The target was a DUF2188 domain-containing protein from Variovorax boronicumulans, possibly a single domain of it, with the sequence: MPIDKYTLHKDSDTEKWRLEKEGSDKAKRTFDRKEDALKDLKHAVGPNGGSVRIRKVDNTIQEERTYPRSKDPKSSKG

The starting design was an antibody Fv: VH: EVQLVESGGGLVQPGGSLRLSCAASGFPLSKSAMVWVRQAPGKGLEWVAFIGLSGKYKYYADTMKGRFTISRDNSKNTLYLQMNSLRAEDTAVYYCTRSSETSEYKEVWGQGTLVTVSS VL: DIQMTQSPSSLSASVGDRVTITCSASSSVLLVYWYQQKPGKSPKPWIYRTSKLESGVPSRFSGSGSGTDFTLTISSLQPEDFATYYCQHRSVHTRTFGQGTKVEIK

The site comprised strand residues T7, H9, K10, D11, E15, E20 and R55, and loop residues S12, D13, T14, S24, D25 and V57 to I61. Numbering is sequential along each chain; binder residues are marked VH or VL, and all others are the target's. All structures, and all verdicts on binding, came from computation rather than measurement. Each step modified the incumbent, the best design so far.

The first step combined VH L53D and VH T102K. The CDR-H2 leucine had shared a backbone hydrogen bond with D13, while the CDR-H3 threonine grazed R18 and D25. Predicted binding was essentially unchanged, and neither change was kept. The aspartate retained the bond, which needs no particular side chain, and packed on T14; the lysine lay near the like-charged R18.

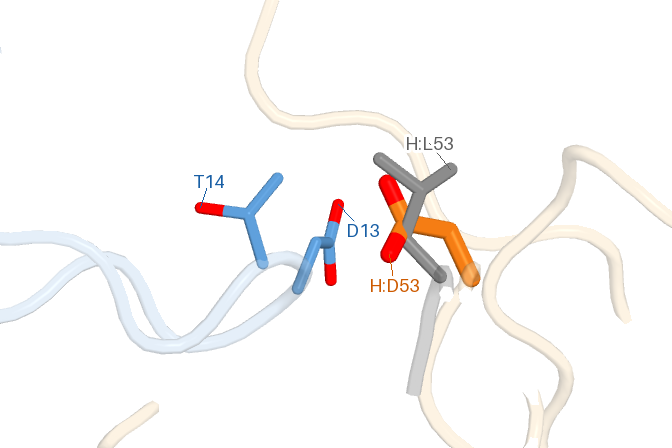
VH L53D beside D13 and T14, with the old side chain gray, the new one orange and target residues blue. Only one of the repeated predictions is pictured each time, with dashes for its possible hydrogen bonds; the text goes by what most predictions agree on, which may be fewer bonds.

Next came VH Y57F, at a CDR-H2 tyrosine packed against E15, with VL R49N, at a CDR-L2 arginine that salt-bridged E20, hydrogen-bonded to the S24 backbone and rested on D25. Computed binding went down. No reliable pose emerged; removing a positive charge from this acidic patch was a plausible, though unisolated, cause.

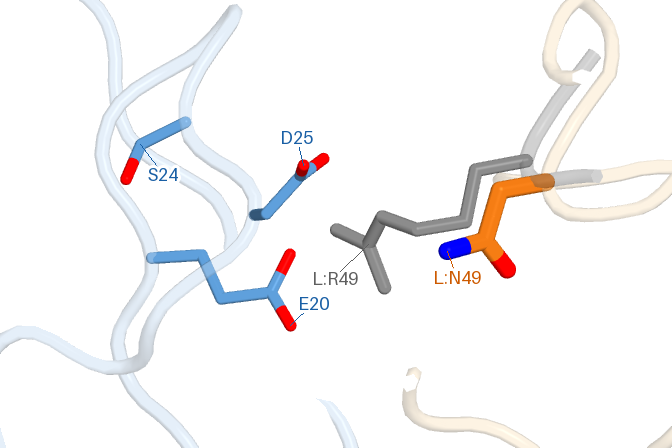
VL R49N with E20, S24 and D25.

VH A33L and VH Y57N then replaced a CDR-H1 alanine lying against D13 and the tyrosine on E15. The pair was predicted to weaken binding. The complex could not be modelled confidently, though a leucine might have crowded D13.

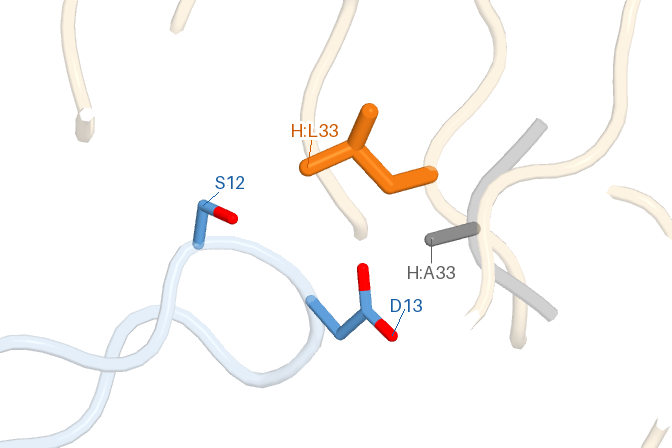
VH A33L with S12 and D13.

VH L53F revisited the leucine bonded to D13, alongside VL S28P, at a CDR-L1 serine that skimmed R55, N59 and T60. Predicted binding stayed about level, so the incumbent stood. The phenylalanine kept the backbone bond and packed on D13 and T14, while the proline only brushed T60. VH position 53 thus seemed tolerant of very different side chains.

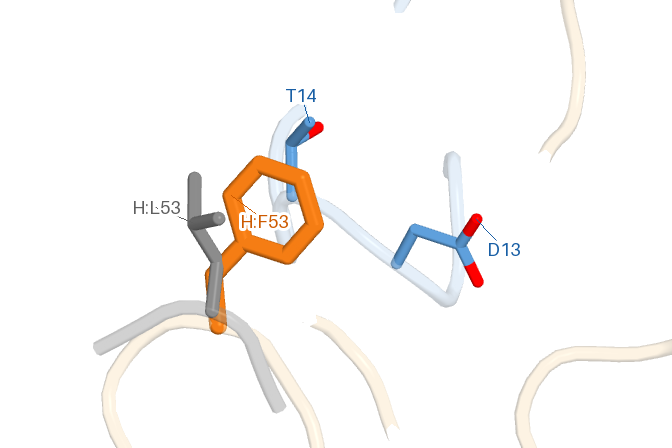
VH L53F with D13 and T14.

The fifth step paired VH Y57N, again at the tyrosine on E15, with VL S27D, at a CDR-L1 serine just reaching T60. Predicted binding improved, and both were carried forward. The asparagine hydrogen-bonded to E15, as suits an amide facing a carboxylate, and the aspartate packed on T60. Hydrogen bonds also appeared from the VL V29 backbone to R55 and from VL H89 to the D58 backbone, although VH L53 lost its bond to D13. Credit could not be divided, but VH A33L now looked the likelier liability in the third step.

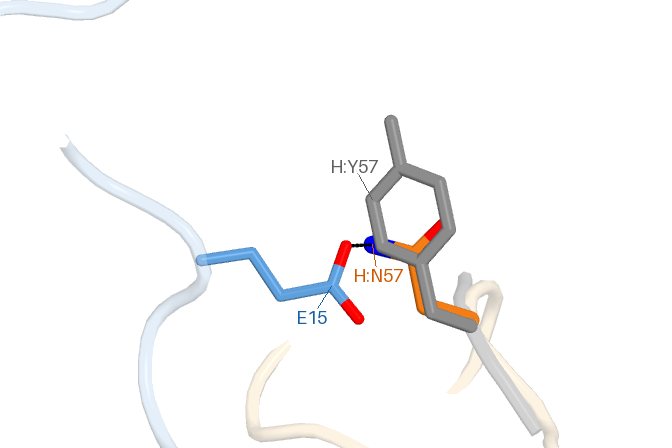
VH Y57N with E15.

VL R90K altered a CDR-L3 arginine with a backbone hydrogen bond to N59. It was predicted to strengthen binding and joined the incumbent. The lysine made the same bond, so the benefit was probably indirect: VH E101 moved from the like-charged D13 toward D11, also acidic, and gained a hydrogen bond to H9.

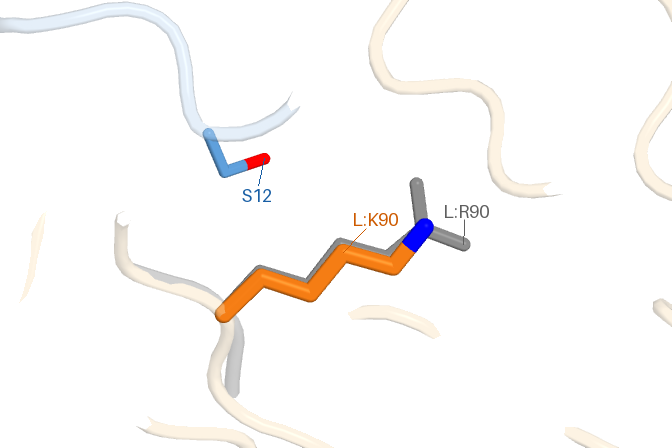
VL R90K with S12.

VH Y59N, VL V29I and VL H93E followed together. The CDR-H2 tyrosine had hydrogen-bonded to E15, the CDR-L1 valine had its backbone bond to R55, and the CDR-L3 histidine lay on V57. Computed binding went up, and all three were adopted. The contacts did not explain why: the asparagine had no persistent partner, the isoleucine only grazed R55 and N59, and the glutamate remained on V57.

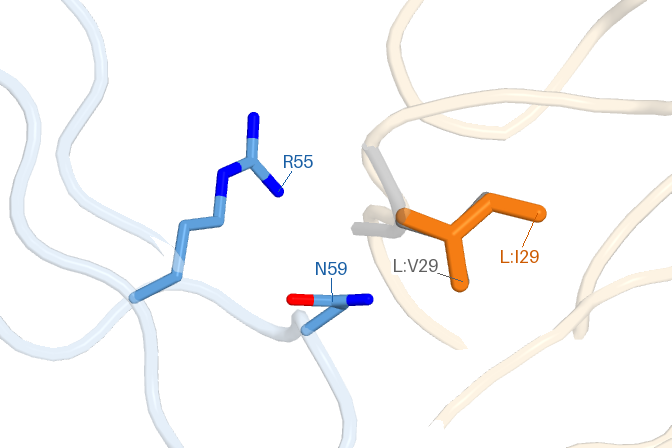
VL V29I with R55 and N59.

VL I29V and VL E93F acted on that same isoleucine near R55 and N59 and glutamate on V57. Predicted binding was reduced. The valine kept similar light contacts and the phenylalanine packed on both V57 and D58, so the added packing was evidently not enough, and the cause remained unclear.

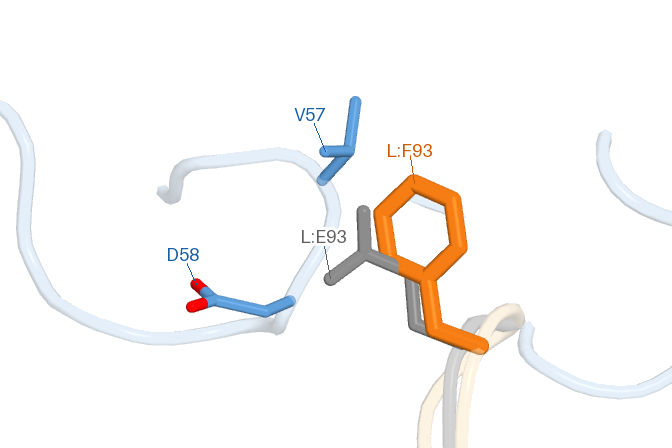
VL E93F with V57 and D58.

VL R95M replaced a CDR-L3 arginine that salt-bridged D13 and hydrogen-bonded to the S12 backbone. Predicted binding improved, making this the new incumbent. The methionine scarcely reached S12, and VH N57 and VH S99 lost their hydrogen bonds to E15 and D13. However, VH F50 packed on S12, VH S54 bonded to E15 and VL S91 packed on N59. The target loop may have settled more favorably without the arginine, outweighing the salt bridge.

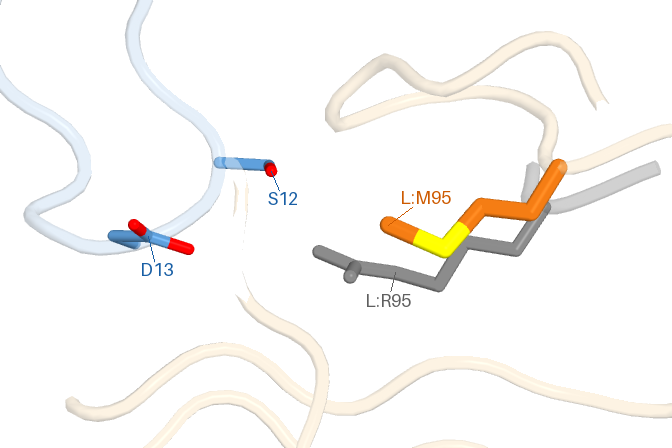
VL R95M with S12 and D13.

The tenth step combined VH S100L, VL S28E and VL K90R. The CDR-H3 serine had brushed D13, the CDR-L1 serine had packed on I61 with its backbone bonded to R55, and the lysine had its backbone bond to N59. Computed binding fell sharply, with no dependable pose. Undoing the favorable VL R90K may have contributed, but either larger replacement for serine could also have interfered.

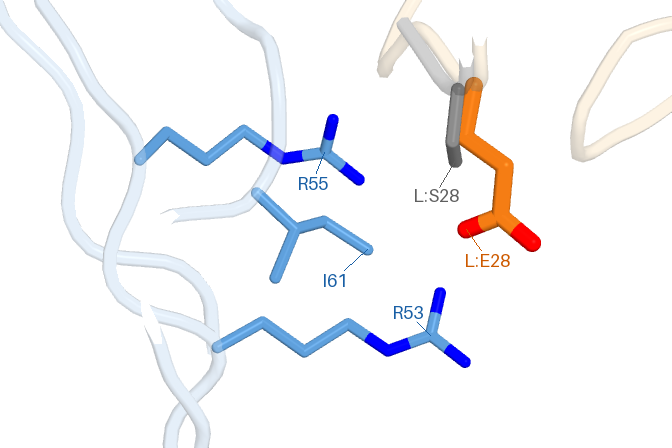
VL S28E with R53, R55 and I61.

VL R49Y, made alone, exchanged the arginine paired with E20. It was predicted to weaken binding greatly. Again no trustworthy pose was found. As neither asparagine nor tyrosine can form a salt bridge, both results suggested that this position needed its positive charge.

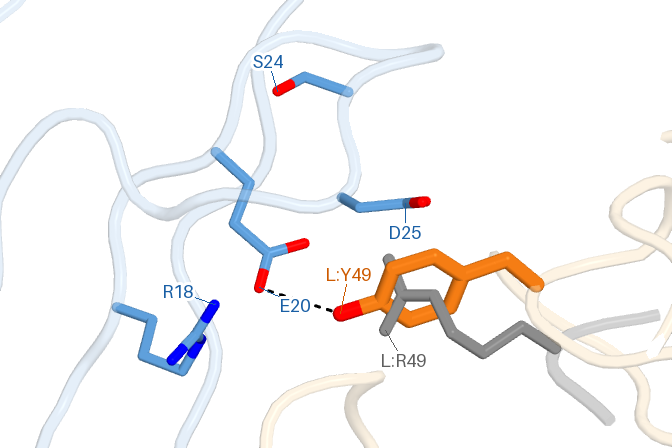
VL R49Y with R18, E20, S24 and D25.

VH E101G removed a CDR-H3 glutamate that hydrogen-bonded to H9, S12 and D13 and packed along D11 to D13, close to the negative charge of D11. Predicted binding was much reduced. Glycine preserved only the backbone bond to D13, implying that the side chain's hydrogen bonds and packing had outweighed any repulsion.

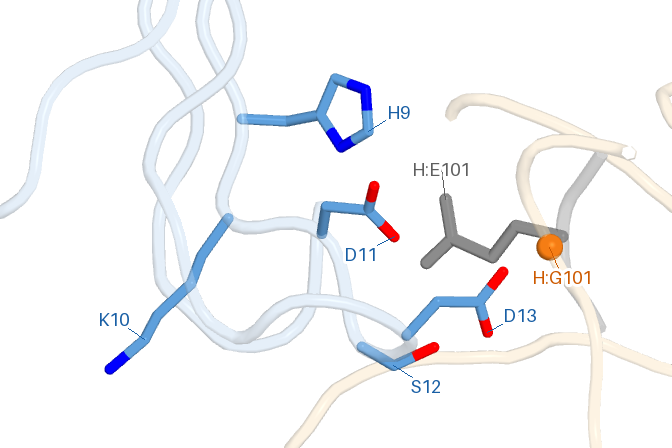
VH E101G with H9, K10, D11, S12 and D13.

VH G52Y placed a ring at a CDR-H2 glycine that had just touched E15. Computed binding went down. The tyrosine packed on E15 and VH N57 regained its bond there, but VH F50 left S12 and VH S54 lost a hydrogen bond to E15. The added bulk probably displaced its neighbors' contacts.

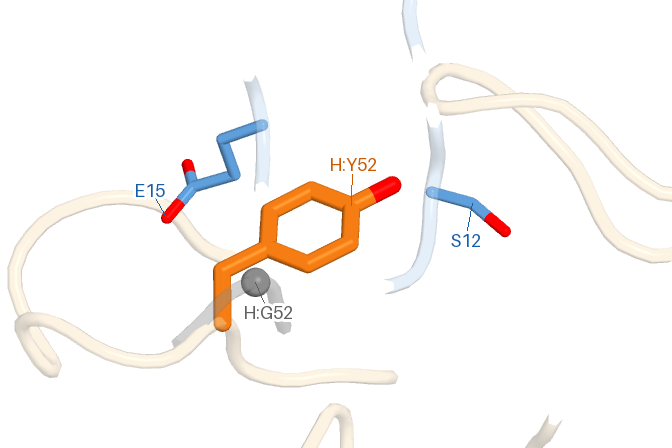
VH G52Y with S12 and E15.

VL L30T shortened a CDR-L1 leucine nestled among T7, H9, R55 and N59. A large drop in predicted binding followed. No convincing pose remained to inspect, but the smaller, more polar threonine presumably could not cover this patch.

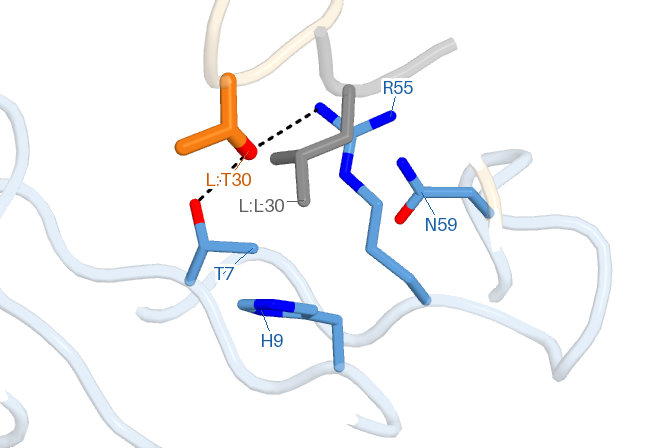
VL L30T with T7, H9, R55 and N59.

VH G52R returned to the glycine near E15, while VL D27S reverted the aspartate on T60. Together they were predicted to weaken binding severely. The arginine salt-bridged E15 and bonded to the S12 backbone, yet VH F50, VH L53 and VH S54 lost contacts, and the serine largely withdrew from T60. Crowding would fit both replacements of the glycine, although the reversion may have shared the blame.

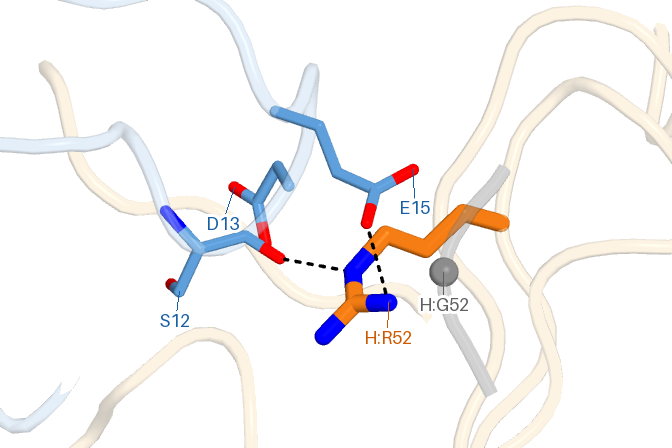
VH G52R with S12, D13 and E15.

VH A33S and VH T102D changed an alanine that by now only grazed S12 and D13, and a threonine at the edge of D13. Computed binding dropped steeply. The pose was uncertain and neither change was isolated, but an aspartate near D13 and D25 might have been repelled where lysine had earlier been tolerated.

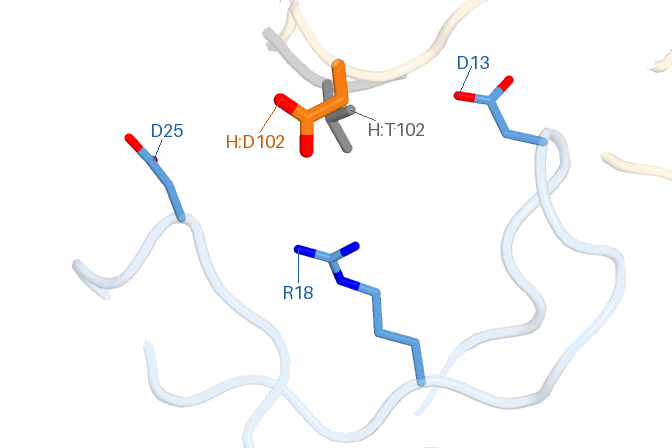
VH T102D with D13, R18 and D25.

VL T94N altered a CDR-L3 threonine with no lasting target contact. Predicted binding was about the same, and the change was not retained. The asparagine merely brushed D58, as expected of a peripheral position, and a new hydrogen bond from VH T102 to D13 brought no evident gain.

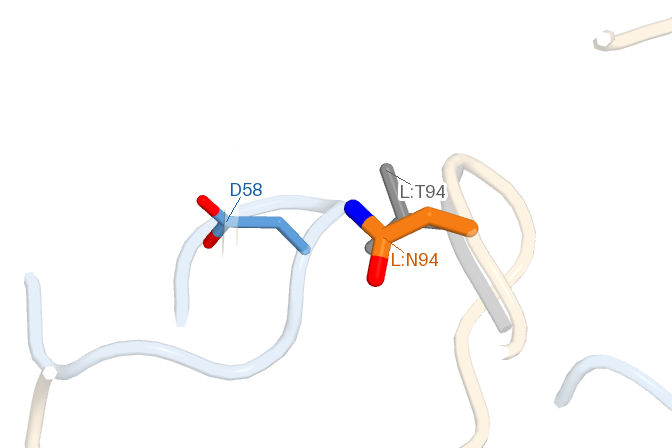
VL T94N with D58.

The best design overall was therefore that of the ninth step, carrying VH Y57N and Y59N and VL S27D, V29I, R90K, H93E and R95M. Its interface was modelled with confidence, and its predicted binding was far better than at the start.

Its sequence was: VH: EVQLVESGGGLVQPGGSLRLSCAASGFPLSKSAMVWVRQAPGKGLEWVAFIGLSGKNKNYADTMKGRFTISRDNSKNTLYLQMNSLRAEDTAVYYCTRSSETSEYKEVWGQGTLVTVSS VL: DIQMTQSPSSLSASVGDRVTITCSASDSILLVYWYQQKPGKSPKPWIYRTSKLESGVPSRFSGSGSGTDFTLTISSLQPEDFATYYCQHKSVETMTFGQGTKVEIK

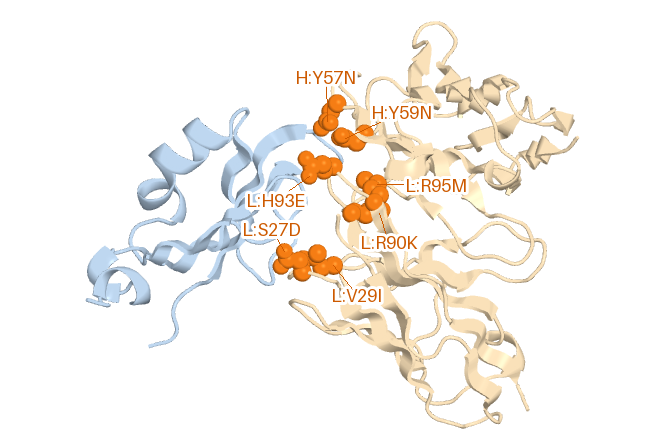
The final complex, with the target pale blue, the binder pale orange and side chains differing from the start as orange spheres.

For this target, the predictions favored three anchors: a hydrophobic leucine at VL 30 against T7, H9, R55 and N59; a positively charged arginine at VL 49 facing E20; and a hydrogen-bonding glutamate at VH 101 reaching H9 and S12. Around them, VL K52 paired with D25, VH F50 and VH S54 held S12 and E15, and CDR-L1 and CDR-L3 lined R55 and the V57 to I61 loop, partly through backbone bonds. Lysine was preferred to arginine at VL 90, and methionine to arginine at VL 95, whereas VH 53 and VL 94 appeared permissive. The predictions disfavored shrinking or neutralizing the anchors and adding bulk at VH 52; less certainly, they argued against replacing VH A33 or placing an acid at VH 102. A salt bridge alone did not ensure better computed binding, and its value appeared to depend on leaving the neighboring contacts intact.